Target, a DUF493 domain-containing protein from Bacteroidota: MQKENKDPYSNLKTRLAETNDWPSQYLYKFIYLSNPSNIEKLKDIFKPTDAKFNIKNSKNNKYTSVSVRITAKNPDLVIRYYKKVNEQIENVILL

Starting antibody Fv, numbered sequentially along each chain: VH: EVTLKESGPALVKPTQTLTLTCTFSGFSDSIGDMTLGWIRQPPGKALEWLANILRFVLPFYNPSLKNRLTISKDTSKNQVVLTMTNMDPVDTATYYCARIEELYLDVWGQGTMVTVSS VL: DIQMTQSPSSLSASVGDRVTITCLASEDILAFLAWYQQKPGKAPKLLIYAADDLQSGVPSRFSGSGSGTDYTLTISSLQPEDFATYYCQQILSYPWTFGGGTKVEIK

Structure prediction before any mutation:
């Protein structure tokens, strides 16, 4: 869980629009304390997309790192999925 | 091989704005796919985290620096830029950039010493 | 903010000694903790991630342990190249915070 609850997405839409042509490939990286249900939650969240997942676990399976690559139509879609993940997965760290 | 190098002024006067650049070189496709952070260390003191910038543009800042920080990427130059306003002698430190891989600072630049003095 | 308290602030030990450094978090950090080694005039180097996972290329004499608020870095048999300052870092929540450091001096 991100402790900072300010809108971390302030200006993100503008920054994404300025730095990318759209549609674009977008790579999310999520890290959380290993919990088998979290990967299923991520798969459900990204089900409407062309998501490709790469899942890595720490040596003792304490942490799970999930990379999710999607084709995003626009910056709003990128932000929408950040918000969905942060709402549904406890103690998720965004990278 | 990934390498990071910090550049910027060695001496800054109080109240001025510091601009630091971190330049990436290596075999990876683009700095846009990397998360990078800035950390500083006053002489003889502990490390202090300043800011991260995620893939391209999502930034996180140390709130103790009260909106003095701005971080951005320039993917065409393989650079991350940190701007810090209203410099003060207490900001004298070595400034490092680092790559964040799986939450950890696995590659560090050599650091650049910034002295804030009249 | 999560405060990281590191102890001792310094220690002296002989080559071959077992060295233990502790790091206390002000709240449960769920093993989101890293250890770094810093030699004078150099940038820090990652040793341990996820509290107990050894970074590639780091000698096996280094190990990490702990959970909740209490974490430990151990050097099982101190070598001359291990004199350095060691830092822990929590990465559970922003702002990311470091411990105050432990300076290890070789007798």
């Amino acid at each position: 869980m991100q402790k900072e609850n300010k809108d971390p997405y302030s200006n993100l839409k503008t920054r994404l629009a300025e730095t990318n042509d759209w549609p674009s490939q977008y790579l999310y990286k999520f890290i959380y304390l290993s919990n088998p249900s979290n990967i299923e939650k991520l798969k459900d969240i990204f089900k409407p997309t062309d998501a490709k997942f790469n899942i890595k676990n720490s040596k003792n399976n304490k942490y799970t790192s999930v990379s999710v690559r999607i084709t995003a139509k626009n910056p709003d879609l990128v932000i929408r999925y950040y918000k969905k993940v942060n709402e549904q997965i406890e103690n998720v760290i965004l990278l | 091989e990934v390498t990071l190098k910090e550049s910027g002024p060695a001496l800054v006067k109080p109240t001025q704005t510091l601009t630091l650049t971190c330049t990436f070189s290596g075999f990876s496709d683009s700095i846009g796919d990397m998360t990078l952070g800035w950390i500083r260390q006053p002489p003889g003191k502990a490390l202090e985290w300043l800011a991260n910038i995620l893939r391209f543009v999502l930034p996180f800042y140390n709130p103790s620096l009260k909106n003095r920080l701005t971080i951005s990427k320039d993917t065409s130059k393989n650079q991350v830029v940190l701007t810090m306003t209203n410099m003060d002698p207490v900001d004298t430190a070595t400034y490092y950039c680092a790559r964040i891989e799986e939450l950890y600072l696995d590659v560090w630049g050599q650091g650049t010493m910034v002295t804030v003095s009249s | 903010d999560i405060q990281m308290t590191q102890s001792p602030s310094s220690l002296s030990a002989s080559v071959g000694d077992r060295v233990t450094i502790t790091c206390l978090a002000s709240e449960d950090i769920l093993a989101f903790l890293a250890w770094y080694q810093q030699k004078p005039g150099k940038a820090p180097k990652l040793l341990i991630y996820a509290a107990d996972d050894l970074q590639s290329g780091v000698p096996s004499r280094f190990s990490g342990s702990g959970s909740g608020t209490d974490y430990t870095l151990t050097i099982s048999s101190l070598q001359p190249e291990d004199f350095a300052t060691y830092y822990c870092q929590q990465i559970l929540s922003y702002p990311w915070t470091f411990g105050g450091g432990t300076k290890v001096e070789i007798k």

All structures and effects described here are computed predictions, and none has been confirmed by experiment.

## Round 1: VH P59A

VH P59A, in CDR-H2, is predicted to be harmless. Proline rests against target R15, which the smaller alanine only grazes, and the backbone hydrogen bonds from VL A31 and F32 to target Y63 also disappear. These contacts seem dispensable, but with nothing gained, the starting sequence remains the working design.

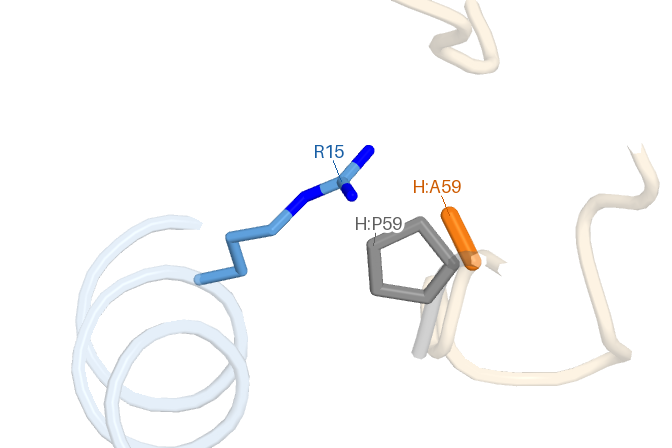
VH P59A beside target R15, with the old side chain in gray, the new one in orange and the target in blue. Each close-up shows one of several predicted models, with close polar atoms joined by dashes; the text follows the consensus of the predictions, so the two can differ.

## Round 2: VH L103E

Predicted affinity falls sharply with VH L103E in CDR-H3. Leucine sits against target I31 and I93, whereas the glutamate variant cannot be placed reliably on the target. Burying a charge against these hydrophobic strand residues is probably too costly, and leucine stays.

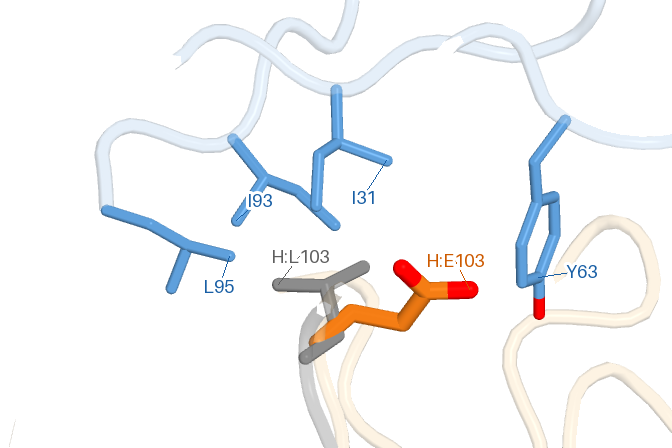
VH L103E with target I31, Y63, I93 and L95.

## Round 3: VH I53N and VL F32M

Together, VH I53N in CDR-H2 and VL F32M in CDR-L1 are predicted to diminish binding. The isoleucine only brushes target R15, but the phenylalanine lies against target Y32, L33, Y63 and I93. The variant's binding geometry is uncertain. Losing the aromatic ring is a plausible cause, though the two effects cannot be separated. Neither mutation is kept.

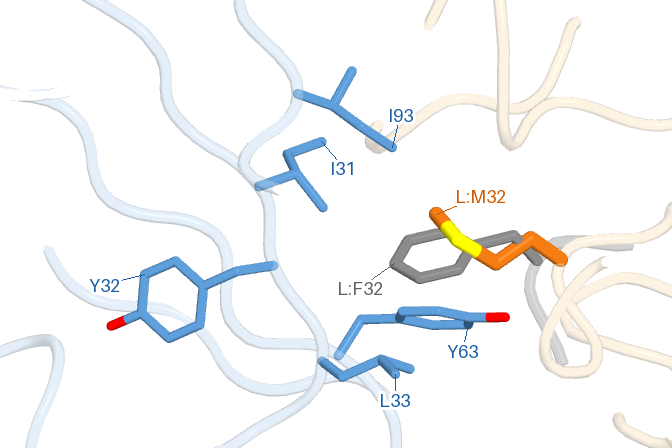
VL F32M among target I31, Y32, L33, Y63 and I93.

## Round 4: VH F56Y

Predicted binding is unchanged by VH F56Y in CDR-H2. Phenylalanine has no consistent partner here, while tyrosine meets target Y26 and L27, and VL D53 picks up target N60. The added contacts bring no evident benefit, so the working design keeps phenylalanine.

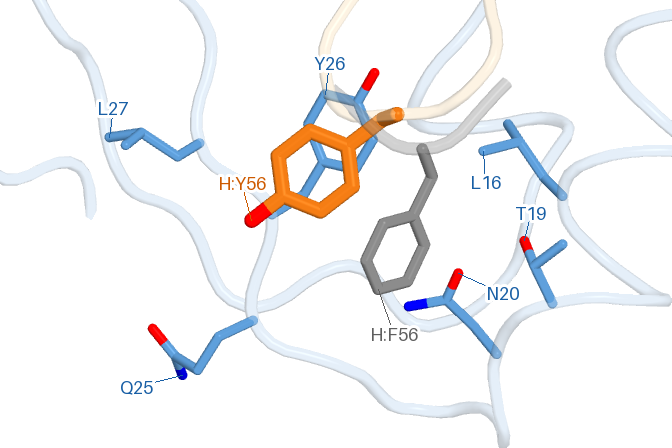
VH F56Y near target L16, T19, N20, Q25, Y26 and L27.

## Round 5: VL L33W

VL L33W, in CDR-L1, leaves predicted affinity about level. Leucine hardly reaches target Y63, and tryptophan makes no lasting contact with the target. The backbone hydrogen bonds from VL A31 and F32 to target Y63 again vanish without apparent cost. The mutation is not adopted.

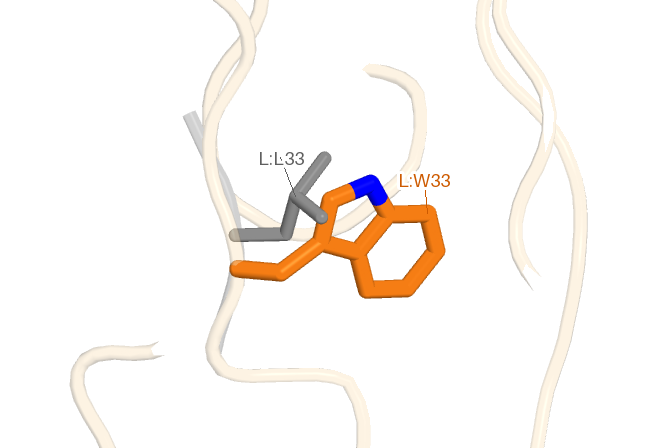
VL L33W, with no target residue near enough to be drawn.

## Round 6: VH L58V and VL D52N

Predicted affinity decreases when VH L58V in CDR-H2 is paired with VL D52N in CDR-L2. The leucine nestles against target Y9, L12 and Y82, and the aspartate forms a salt bridge with target K62. No dependable arrangement emerges for the variant. Valine's shorter reach, the missing charge or both could be responsible, and the pair is dropped.

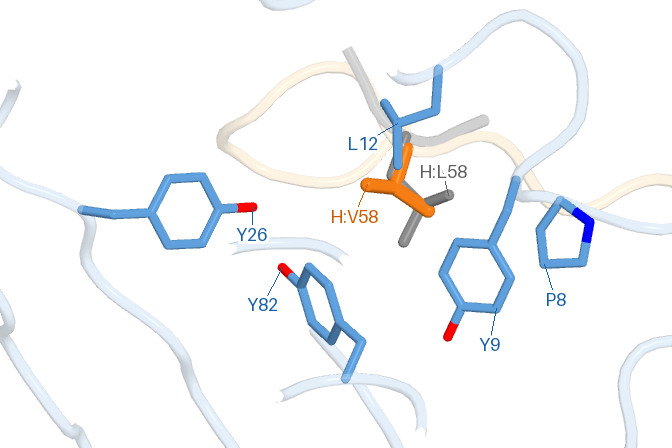
VH L58V with target P8, Y9, L12, Y26 and Y82.

## Round 7: VH V57G and VL A31V

The combination of VH V57G in CDR-H2 and VL A31V in CDR-L1 is predicted to be harmless. Glycine gives up valine's packing and backbone hydrogen bond with target R15, and only skims target L12 and R15. VL V31 lightly touches target L33 and K62, while VL positions 31 and 32 lose their hydrogen bonds to target Y63. Both mutated sites appear tolerant, and the working design stands.

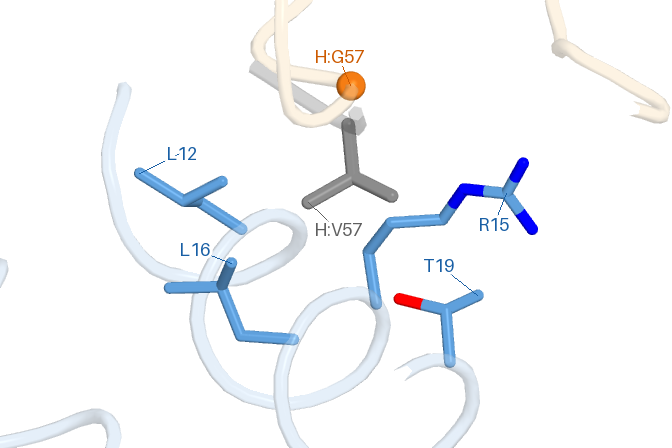
VH V57G beside target L12, R15, L16 and T19.

## Round 8: VH V57Y and VL I91F

With VH V57Y in CDR-H2 and VL I91F in CDR-L3, predicted binding is essentially unchanged. Tyrosine lies along target helix residues R15 and T19, and phenylalanine trades a faint contact with target I93 for packing against target Y63. The backbone hydrogen bonds from VH positions 57 and 71 to target R15 are lost, perhaps offsetting these gains. Neither mutation is retained.

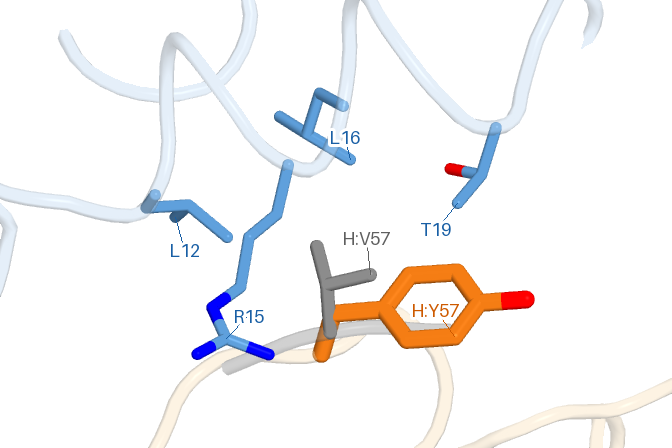
VH V57Y beside target L12, R15, L16 and T19.

## Round 9: VH L103P

VH L103P, in CDR-H3, is predicted to boost binding. Proline preserves leucine's contacts with target I31 and I93 and adds target L95. Its nonpolar ring suits this hydrophobic patch, unlike the earlier glutamate. Proline also restricts the backbone, so the advantage over leucine may lie in loop shape as much as in packing. The mutation enters the working design.

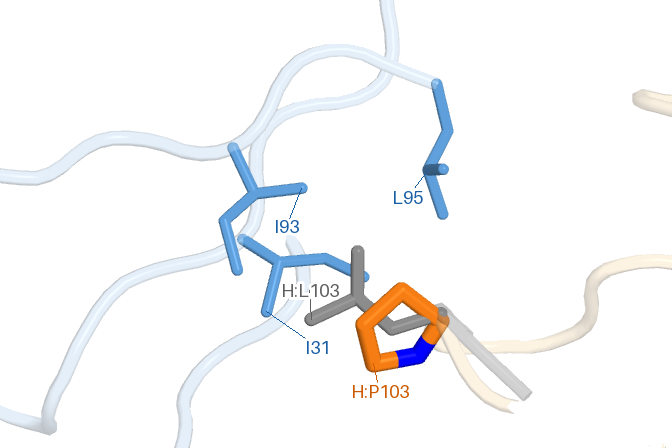
VH L103P with target I31, I93 and L95.

## Round 10: VH P59A and VH Y104W

Predicted affinity rises with VH P59A in CDR-H2 plus VH Y104W in CDR-H3. Tryptophan presses against target Y63, as tyrosine does, and adds a hydrogen bond to it, while alanine again loosens the contact with target R15. Elsewhere, VH V57 reaches target L16, and VL Y94 hydrogen-bonds to the backbone of target L94. Since VH P59A alone is neutral in the starting design, tryptophan is the likelier contributor. Both are carried forward.

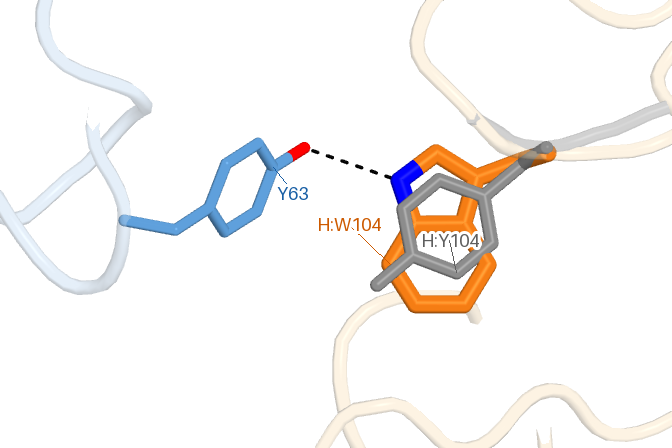
VH Y104W next to target Y63.

## Round 11: VH P103L and VL A50Q

The CDR-H3 reversion VH P103L, combined with VL A50Q in CDR-L2, is predicted to be harmful. Proline now contacts target I31, Y63 and L95, and leucine exchanges Y63 for I93. Glutamine retains alanine's backbone hydrogen bond to target K62 and adds packing against target K62 and Y63. However, VH E102 loses its backbone hydrogen bond to target Y63, VH W104 its packing there, and VL F32 its contact with target I31. A looser loop or crowding by glutamine might explain this. Neither is kept.

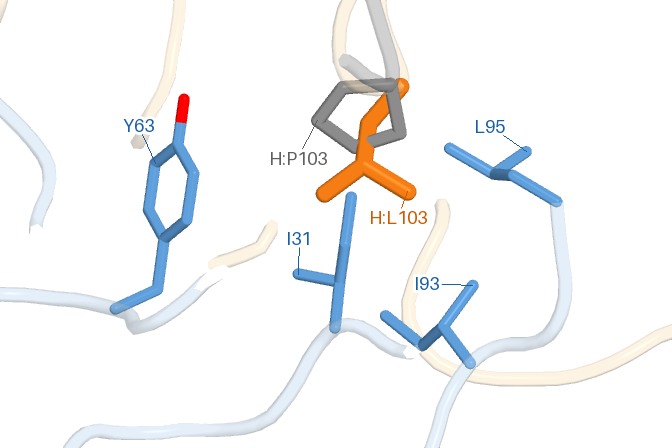
VH P103L with target I31, Y63, I93 and L95.

## Round 12: VL F32G and VL A50R

Predicted binding is greatly reduced by VL F32G in CDR-L1 with VL A50R in CDR-L2. Phenylalanine spans target I31, Y32, L33, Y63 and I93, whereas glycine offers just a backbone hydrogen bond to Y63. Arginine leans on target S58 and Y63 but lacks alanine's hydrogen bond to target K62, and several VH contacts rearrange. Removing the ring probably leaves a hollow, although a positive charge near target K62 may also hurt. The pair is discarded.

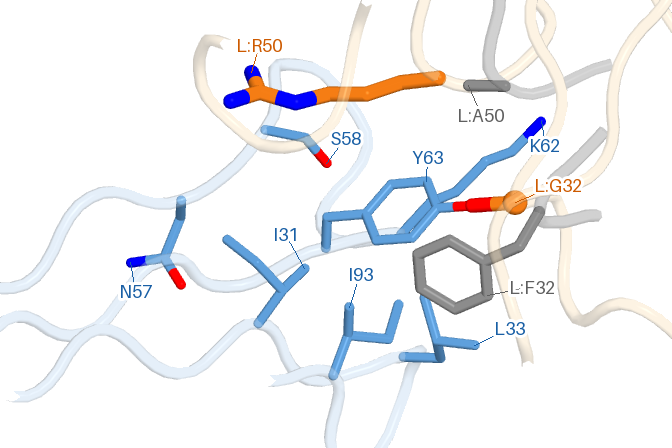
VL F32G and A50R with target I31, L33, N57, S58, K62, Y63 and I93.

## Round 13: VH Y61W and VL D53W

VH Y61W in CDR-H2 and VL D53W in CDR-L2 are jointly predicted to diminish binding. VH position 61 goes from grazing target R15 to resting on target N11. VL W53 meets target K59 and N60, replacing a salt bridge to target K62. The binder shifts, and VH L54 leaves target L94 and L95. Added bulk or lost charge could be behind this, and the working design takes neither.

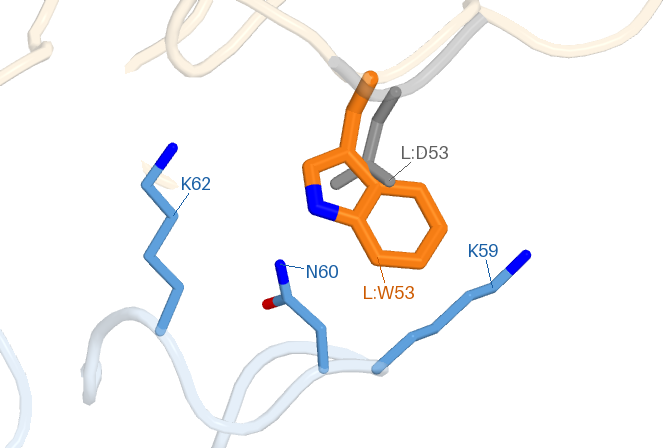
VL D53W near target K59, N60 and K62.

## Round 14: VL A31V and VL S93K

Predicted affinity increases with VL A31V in CDR-L1 and VL S93K in CDR-L3. Neither original residue contacts the target consistently. Valine just brushes target L33 and K62, and lysine does the same at target N91. Such faint contacts do not explain the gain or show which mutation supplies it. Both join the working design.

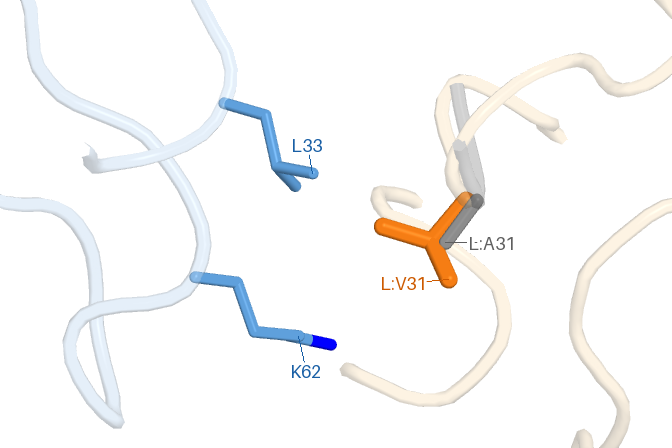
VL A31V beside target L33 and K62.

## Round 15: VL L92Y

VL L92Y, in CDR-L3, is predicted to be harmful. Leucine fits against target N91 and I93. Tyrosine stays on N91 and hydrogen-bonds to it but loses I93, and VL F32 parts from target Y32. The new polar contact apparently does not repay the lost packing, so leucine remains.

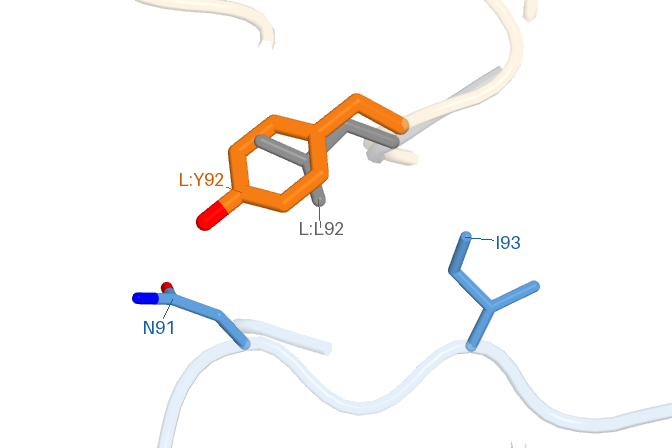
VL L92Y with target N91 and I93.

## Round 16: VH I100L and VL D53R

Predicted affinity falls when VH I100L in CDR-H3 accompanies VL D53R in CDR-L2. Leucine loses isoleucine's contact with target L95. Arginine gives up the salt bridge to target K62 and brings a positive charge close to target K59. VH F56 and F60 also lose target L27 and L94, respectively. Repulsion and poorer packing may both contribute, and neither mutation is kept.

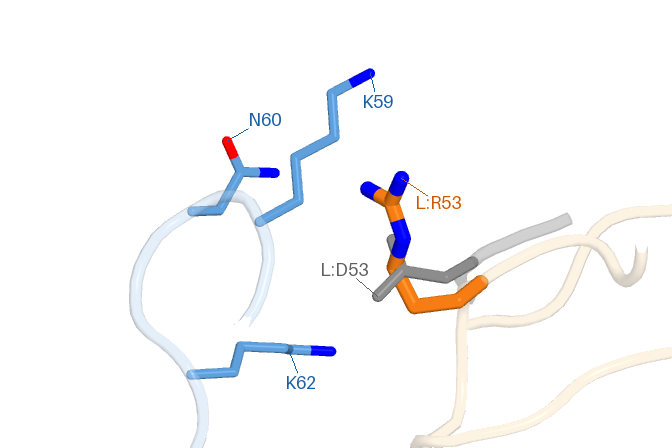
VL D53R near target K59, N60 and K62.

## The final design and what the predictions favor

The best design overall is the working design from round 14: VH: EVTLKESGPALVKPTQTLTLTCTFSGFSDSIGDMTLGWIRQPPGKALEWLANILRFVLAFYNPSLKNRLTISKDTSKNQVVLTMTNMDPVDTATYYCARIEEPWLDVWGQGTMVTVSS VL: DIQMTQSPSSLSASVGDRVTITCLASEDILVFLAWYQQKPGKAPKLLIYAADDLQSGVPSRFSGSGSGTDYTLTISSLQPEDFATYYCQQILKYPWTFGGGTKVEIK

It carries VH P59A, L103P and Y104W with VL A31V and S93K, and its predicted binding is greatly improved over the start, with a confidently modelled interface.

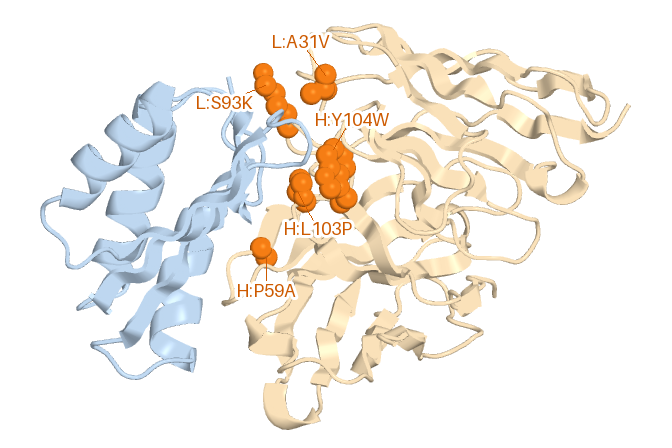
The whole final complex, with the target in pale blue, the binder in pale orange and side chains that differ from the start as orange spheres.

The predictions favor nonpolar cover for target strand residues I31, I93, L94 and L95, supplied by VH L54, I100 and P103 and VL F32 and L92. The clearest preferences, from single mutations, are proline at VH 103 and leucine over tyrosine at VL 92. Paired mutations suggest aromatic rings at VL 32 and VH 104 around target Y63, with tryptophan at the latter. They also point to leucine at VH 58 against target L12 and Y82, and to acidic side chains at VL 52 and 53 facing target K62.

The predictions disfavor glutamate at VH 103 and, less certainly, loss of the VL F32 ring or added bulk and positive charge in CDR-L2 near target K59 and K62. VH 56, 57 and 59 tolerate the replacements tried, and extra contacts there do not necessarily raise predicted affinity.